# Residue replacements in a minibinder against bacterial glutamyl-tRNA amidotransferase

Target sequence: MLKENLQKDLKQAVKERKEIISLTLRLLLAAVSNKEKEKKYKTGEEELAEQELLEVVVAEVKKRKEAIREYEKGKRQDLAEKEEKELEVLAKYLPEQLSEKELKDMVQQAIQETGAEDLKDMGKVMSQTMPKVKGRADGSQVSQIVRDLLEKNAD

Starting binder sequence: GEDDFDSAERFFFNQLADTIRRHDADTDEEYEEVFDEAMSDYGVMFKDRARAREIHREAVARVRRERAAQ

Modelled complex:
């Protein structure tokens, strides 16, 4: 389903001459193809499961987020803006994302359930929280929220 | 060893091992990719990248032992 949607959207973007969308989807489909070749080589299976496809999209999103941070540090806002446009395209293929409020509520509940008191308990909170996220938030966002909330509790 | 991991180290170890298993990672390059991705998400849990690297070596060793026993 996801791979077919990517192929369909690429065809439409080419027809409409939307260069950034076309480039981004070509790069994403190339990453998918590379992962399929690796899986076939190791296991004999030719197709990625839907969760494996989602992981490819998540990885490509992370690459753009990291590039944006580096370009902003280097004062290359022009390159950061290009990466931001590609990020917007990729984000359409992620499941609906959790809001910051939803994440904080989930983390607060996990803190209560685990009895976490400070940063030494961060792993317990992460272990309780991450299975519920399922690609709907960055692991880096979750880990930062957990750290921030546990630092406030320790005070 | 694994017996001395605190909760953050255990979480990180489990994430690394699970990813290595799910992706059938078996080369040094693939192990490094797993480490880099986990650090991108969870590196904030560590003050010292060297300790995270030690945990990674333990996870690789664990999965390799599991595969050898099959």
């Amino acid at each position: 389903m996801l791979k077919e949607n990517l192929q369909k959207d690429l065809k439409q973007a080419v027809k409409e001459r939307k260069e950034i969308i076309s480039l981004t989807l070509r790069l994403l489909l190339a990453a998918v193809s590379n992962k399929e070749k690796e899986k076939k080589y190791k296991t004999g299976e030719e197709e990625l499961a839907e969760q494996e496809l989602l992981e490819v999209v998540v990885a490509e999103v992370k690459k753009r987020k990291e590039a944006i941070r580096e370009y902003e540090k280097g004062k290359r806002q022009d390159l950061a803006e290009k990466e931001e446009k590609e990020l917007e395209v990729l984000a359409k293929y992620l499941p609906e994302q959790l809001s910051e409020k939803e994440l904080k509520d989930m983390v607060q509940q996990a803190i209560q359930e685990t009895g976490a008191e400070d940063l030494k308990d961060m792993g317990k909170v992460m272990s309780q929280t991450m299975p519920k996220v399922k690609g709907r938030a960055d692991g880096s966002q979750v880990s930062q929220i957990v750290r921030d909330l546990l630092e406030k509790n320790a005070d | 060893g694994e017996d001395d991991f605190d909760s953050a180290e255990r979480f990180f170890f489990n994430q690394l091992a699970d990813t290595i298993r799910r992706h059938d990672a078996d080369t040094d390059e693939e192990y490094e990719e797993v480490f880099d991705e986990a650090m991108s998400d969870y590196g904030v849990m560590f003050k010292d990248r060297a300790r995270a690297r030690e945990i990674h070596r333990e996870a690789v060793a664990r999965v390799r032992r599991e595969r050898a026993a099959q």

The target is a bacterial glutamyl-tRNA amidotransferase, or possibly one domain of it, and the site lies on its helices. One part is charged and includes Lys35, Glu38, Lys42, Glu55 and Lys62. The other surrounds Gly123 and the nonpolar side chains of Met122, Met126 and Met130, and extends to Gly139, Ser140, Ser143 and Arg147. The 70-residue binder meets this surface with helix 1, helix 2 and the loop between them.

All structures and binding effects described here are computed and would need confirmation by experiment. Each mutant is made from, and compared with, the parent, meaning the best design so far.

## 1. F11K + A25G

Binder Phe11, in helix 1, lies against target Gly123, Met126, Ser127 and Met130, while loop residue Ala25 grazes target Lys42. The pair is predicted to destabilize the complex severely, and no reliable binding mode emerges. A charge among the methionines is a plausible cause, although glycine may also loosen the loop.

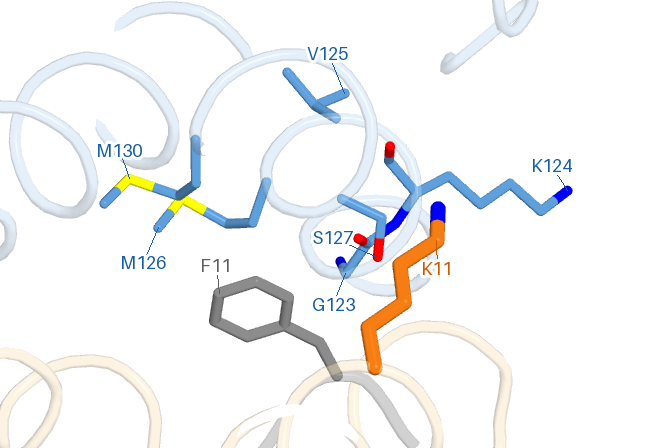
F11K is overlaid on the parent's pose near target Gly123, Met126 and Met130, with the old side chain gray, the new one orange and target residues blue. Dashes in these pictures mark polar contacts in a single prediction; the description keeps to bonds found in a majority of the models.

## 2. S7K + D24N

Ser7 in binder helix 1 hydrogen-bonds to the backbone of target Lys120 and Gly123, and loop residue Asp24 makes a backbone hydrogen bond with target Lys42. Predicted affinity is much lower. The mutant cannot be placed with confidence, perhaps because lysine is too long for a position so near the target's main chain.

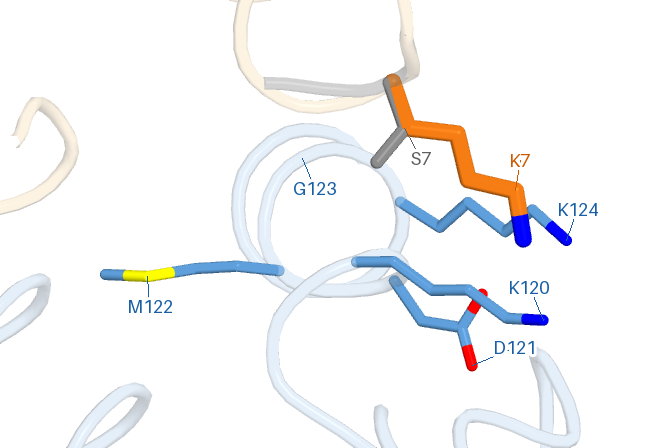
S7K is superimposed on the parent's pose beside target Lys120 and Gly123.

## 3. A8V + M45S

Binder Ala8, in helix 1, only just reaches target Gly123, and Met45, in helix 2, rests on target Met122 and Met126. These replacements are expected to hurt greatly. The bound arrangement becomes uncertain; a small, polar serine may leave the target methionines uncovered.

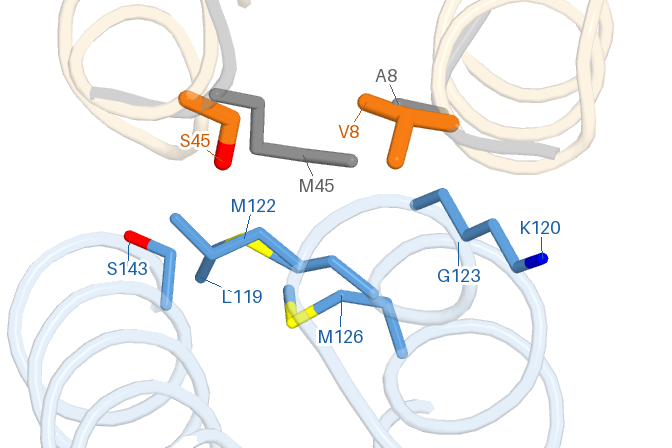
A8V + M45S is laid onto the parent's pose near target Met122, Gly123 and Met126.

## 4. A8F + H23Y

In binder helix 1, Ala8 grazes target Gly123, and His23 hydrogen-bonds to target Lys35 and Glu55. The mutant is computed to be unfavorable. Phe8 reaches target Met122 and Met126, but Tyr23 trades the histidine's bonds for a backbone hydrogen bond with target Lys42. Helix 2 also loses contacts with target Met130 and Ser143, suggesting that the added bulk shifts the binder.

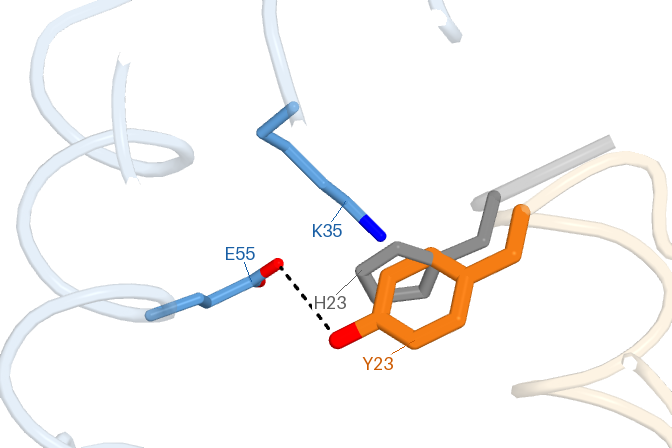
H23Y is shown with target Lys35 and Glu55.

## 5. S7L + M45L

Binder Ser7 bonds to the target backbone at Lys120 and Gly123, while binder Met45 covers target Met122 and Met126. The two leucines are expected to reduce affinity sharply, leaving no dependable model of the complex. Leu7 lacks the hydrogen-bonding hydroxyl, and branched Leu45 may fit less well than flexible methionine.

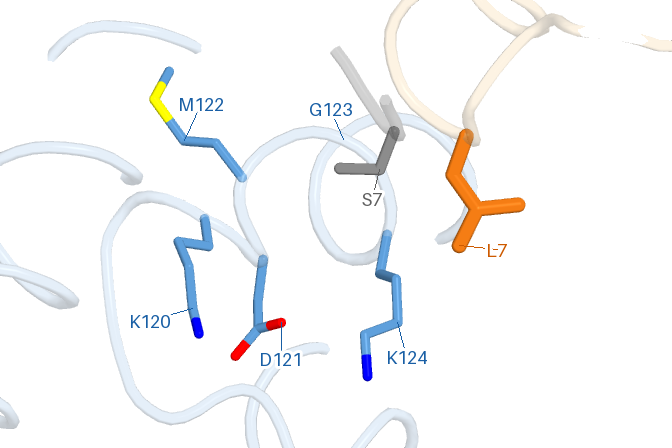
S7L appears beside target Lys120, Met122 and Gly123.

## 6. E30D + Y42R

In binder helix 2, Glu30 forms a salt bridge with target Lys42 near the like-charged target Glu38, and Tyr42 contacts target Met126, Met130 and Gly139. The combination is computed to be highly unfavorable. No clear pose results, possibly because arginine brings a charge onto a largely nonpolar surface.

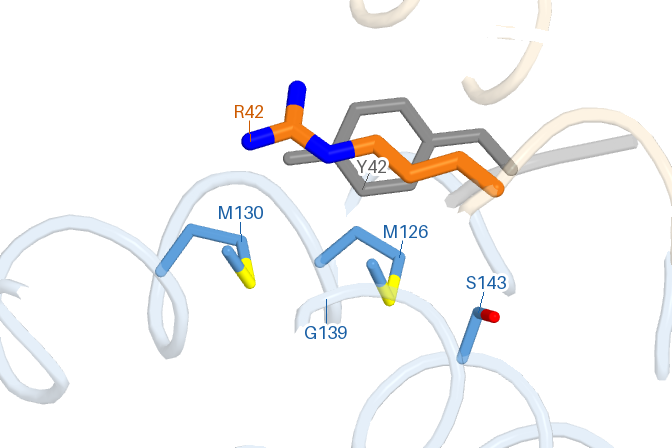
Y42R is overlaid on the parent's pose with target Met126, Met130 and Gly139.

## 7. D24A + V44A

Binder Asp24 touches target Lys42 and shares a backbone hydrogen bond with it. Val44, in helix 2, touches target Ser143 and makes a backbone hydrogen bond with target Arg147. Predicted affinity is essentially unchanged, and the parent is retained. Both alanines keep the backbone bonds, which suggests that the original side chains contribute little. Binder Asp41 moves its backbone bond from target Ser143 to Ser140, and binder Met45 gains contact with Ser143.

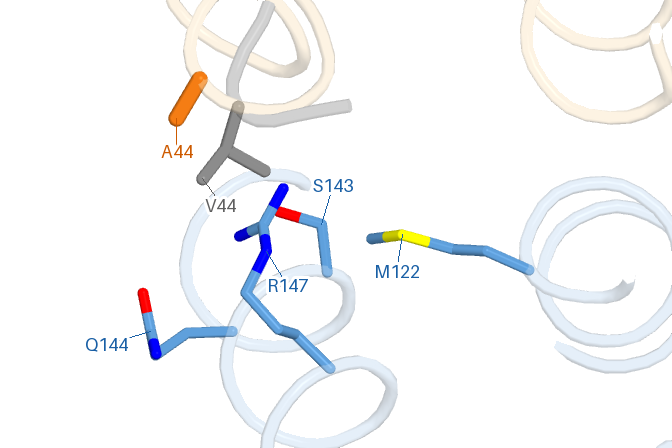
V44A is shown with target Ser143 and Arg147.

## 8. Y42F + V44A

Binder Tyr42 sits against target Met126, Met130 and Gly139, and binder Val44 meets target Ser143 and Arg147. This mutant is predicted to stabilize the complex and becomes the parent. Phe42 keeps the tyrosine's partners, and the other contact changes match mutant 7. Because V44A brings no gain in that mutant, Y42F is the likelier source, perhaps because a ring without a hydroxyl is easier to bury against methionines.

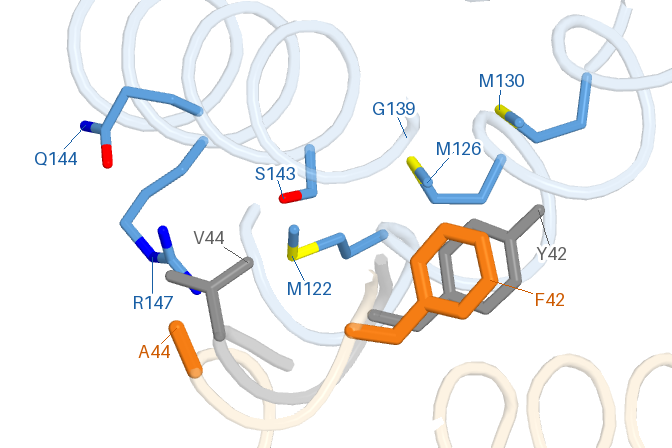
Y42F + V44A appears with target Met126, Met130, Gly139 and Arg147.

## 9. R22E + D41Q

Arg22 in binder helix 1 forms a salt bridge with target Glu55, as Asp41 in helix 2 does with target Lys62. The replacements are expected to reduce affinity greatly. Both bridges disappear: Glu22 now faces a like charge, and Gln41 retains only the backbone bond to target Ser140. Lost charge complementarity is the probable reason.

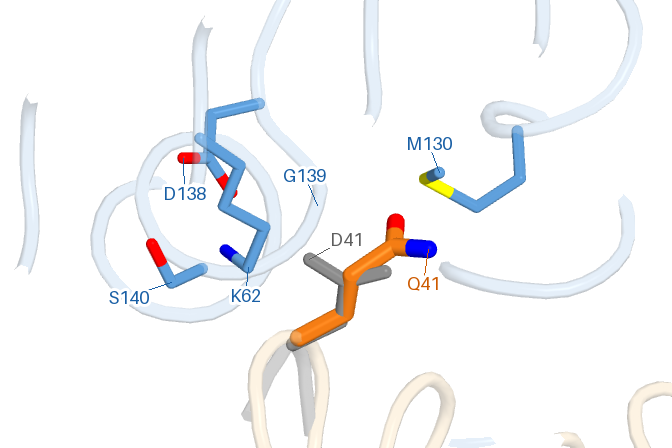
D41Q is shown with target Lys62, Gly139 and Ser140.

## 10. S7E + M45A

Binder Ser7 engages the backbone of target Lys120 and Gly123, and binder Met45 contacts target Met122, Met126 and Ser143. Predicted affinity is far lower, with no trustworthy placement of the binder. Glutamate cannot donate serine's side-chain hydrogen bond and alanine removes most of methionine's packing surface, so either could be responsible.

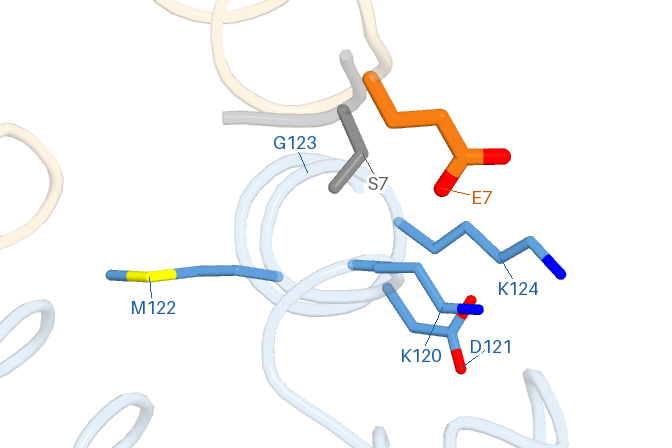
S7E appears near target Lys120, Asp121 and Gly123.

## 11. A8V + E37D

Binder Ala8 makes marginal contact with target Gly123, and Glu37, in helix 2, forms a salt bridge with target Lys62. The pair is expected to enhance affinity, and both replacements pass into the new parent. Val8 now rests on target Met122, while Asp37 preserves the bridge. Added nonpolar contact, a less flexible acidic side chain, or both may account for the gain.

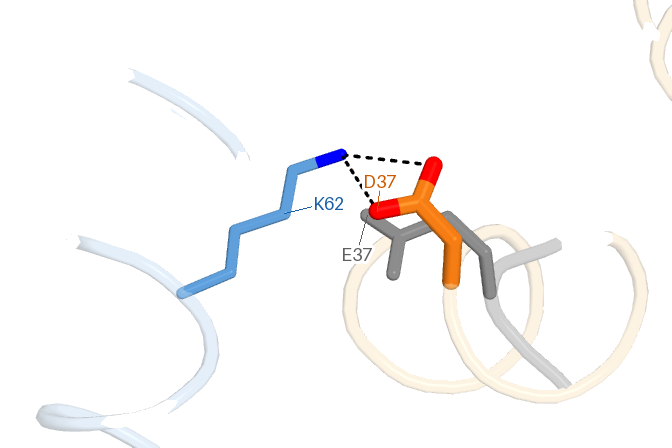
E37D is shown with target Lys62.

## 12. S7P + D36E

Binder Ser7 hydrogen-bonds to target Lys120 and Gly123, whereas Asp36, in helix 2, has no persistent target partner. The mutant is predicted to destabilize the complex strongly, and its orientation is unresolved. Proline removes the hydroxyl and may also distort helix 1.

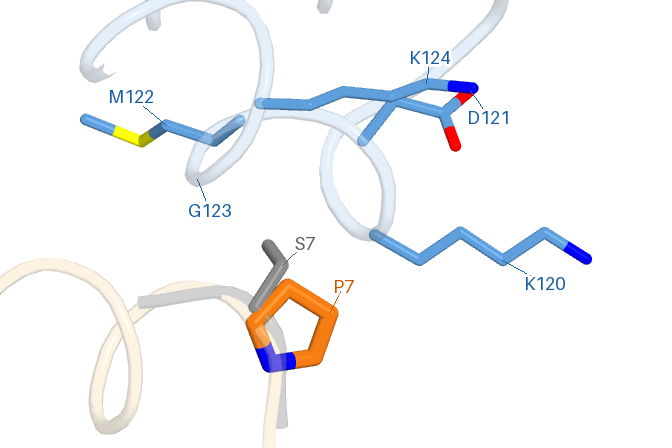
S7P appears beside target Lys120 and Gly123.

## 13. F11M + D24N

Binder Phe11 spans target Gly123, Met126, Ser127 and Met130, and binder Asp24 has a backbone bond with target Lys42. These replacements are expected to hurt badly. Asn24 keeps that bond, but Met11 no longer reaches Met130. Binder Phe42 loses target Gly139, while binder Ser40 gains contact with target Lys62. Hydrophobicity alone may be unable to replace a broad, flat ring.

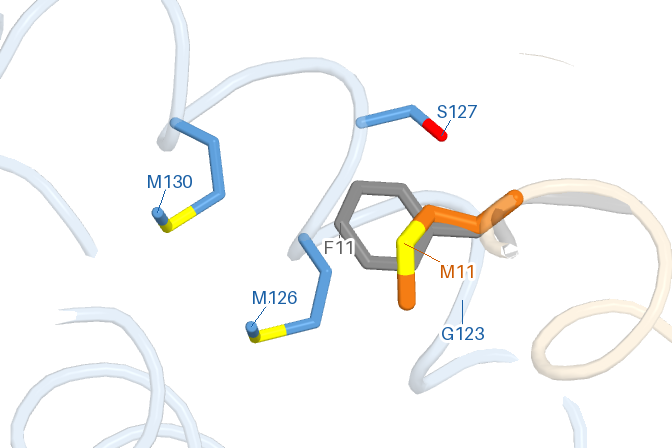
F11M is shown with target Gly123, Met126, Ser127 and Met130.

## 14. F11Q + E30I

Binder Phe11 lies on the surface around target Met126, and binder Glu30 pairs with target Lys42. Predicted affinity is lower. The binder adopts a different pose, in which Gln11 hydrogen-bonds to target Arg64 and the backbone of target Leu27, and Ile30 has no lasting contact. Losing both the ring and the salt bridge probably removes support for the original arrangement.

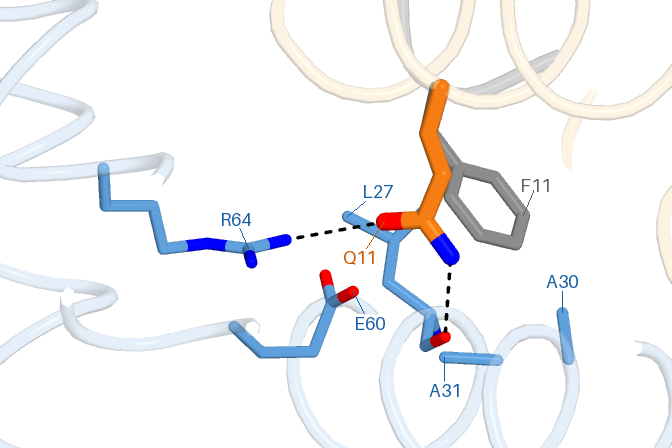
F11Q is shown near target Leu27 and Arg64, with the parent laid onto the mutant's pose.

## 15. D36R + D41H

Binder Asp36 has no regular target contact. Binder Asp41 forms a salt bridge with target Lys62, touches target Gly139 and bonds backbone to backbone with target Ser140. The mutant is computed to be very unfavorable. His41 keeps the backbone bond but replaces the salt bridge with a hydrogen bond, and Arg36 finds no partner. Reduced negative charge on helix 2 plausibly weakens the attraction to Lys62.

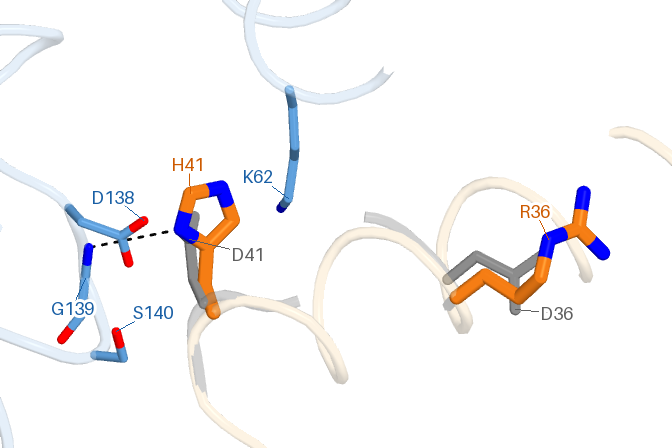
D36R + D41H appears with target Lys62, Gly139 and Ser140.

## 16. D24N + D26E

In the binder loop, Asp24 makes a backbone bond with target Lys42, which Asp26 only brushes. The pair is computed to be roughly neutral, and the parent stays. Both contacts persist. This tolerance of D24N points to S7K and F11M as the likelier causes of the losses in mutants 2 and 13.

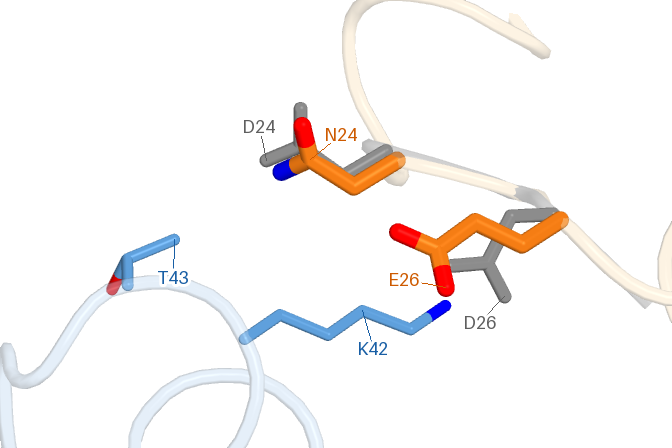
D24N + D26E is shown with target Lys42 and Thr43.

## 17. D24Q + E30D

Binder Asp24 and Glu30 both engage target Lys42, with Glu30 also close to target Glu38. Predicted affinity is about the same, so neither replacement is kept. Gln24 retains the backbone bond and adds packing against target Lys42 and Thr43, while Asp30 holds the salt bridge and avoids Glu38. These apparent gains bring no clear benefit, but the tolerance of E30D implicates Y42R in mutant 6.

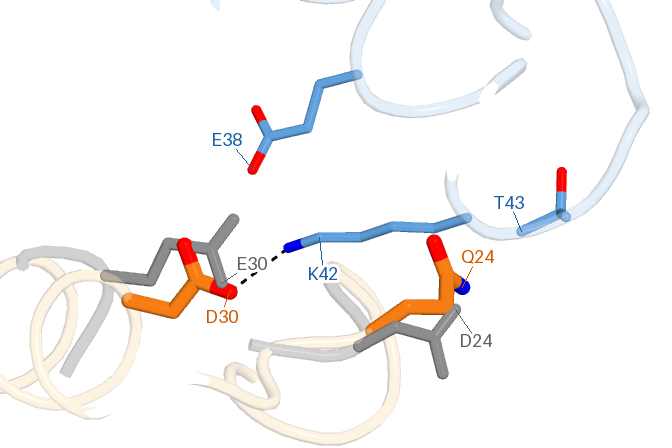
D24Q + E30D appears with target Glu38, Lys42 and Thr43.

## 18. V8L + F11W

Binder Val8 contacts target Met122, and binder Phe11 covers target Gly123, Met126, Ser127 and Met130. The replacements are expected to reduce affinity steeply. Leu8 and Trp11 keep those partners, but packing is lost between binder Ser7 and target Gly123, and between binder Met45 and target Met126. The larger side chains may prop the interface open, although the contacts only partly explain so large an effect.

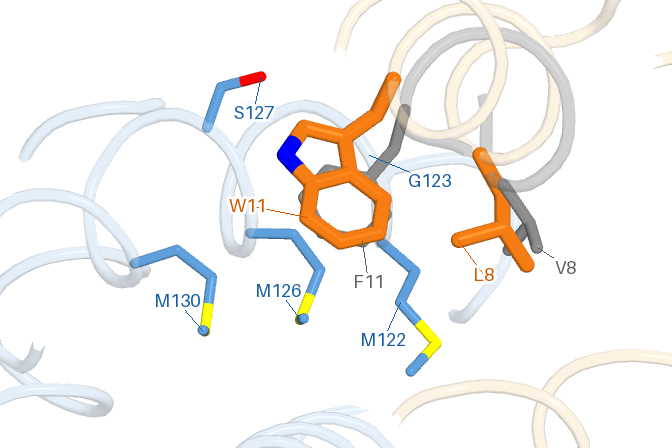
V8L + F11W is shown with target Met122, Gly123, Met126 and Met130.

## Final design and target preferences

The best design overall is mutant 11: GEDDFDSVERFFFNQLADTIRRHDADTDEEYEEVFDDAMSDFGAMFKDRARAREIHREAVARVRRERAAQ

It carries A8V + E37D + Y42F + V44A. Its interface is modelled with confidence, and its predicted affinity is much higher than that of the starting binder.

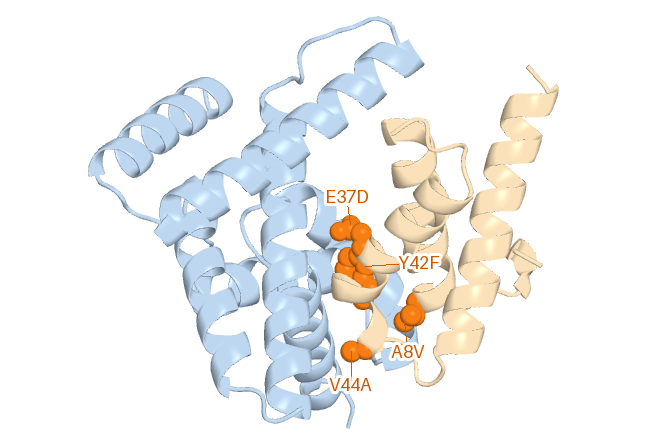
The final complex shows the target in pale blue and the binder in pale orange, with side chains that differ from the start as orange spheres.

The predictions favor closely fitted nonpolar side chains over target Met122, Met126 and Met130, supplied by binder Phe11, Phe42 and Met45. Beside them, binder Ser7 offers a small hydrogen-bonding group to the target backbone. Every mutant that replaces Ser7, Phe11 or Met45 has lower predicted affinity, though each also carries a second replacement. Valine suits binder position 8 in combination with Asp37, while larger residues there occur only in unfavorable mutants.

On the charged part of the site, the predictions favor complementary partners: acids at binder positions 37 and 41 for target Lys62, and binder Arg22 and His23 for target Glu55. Either acid appears to serve at binder position 30, opposite target Lys42. Binder positions 24 and 44, whose backbone bonds survive replacement, seem more permissive. The changes to avoid, by the same predictions, are placing charge against the methionines, replacing Ser7 or Met45, removing or enlarging the ring of Phe11, and neutralizing or reversing the binder's salt-bridging charges.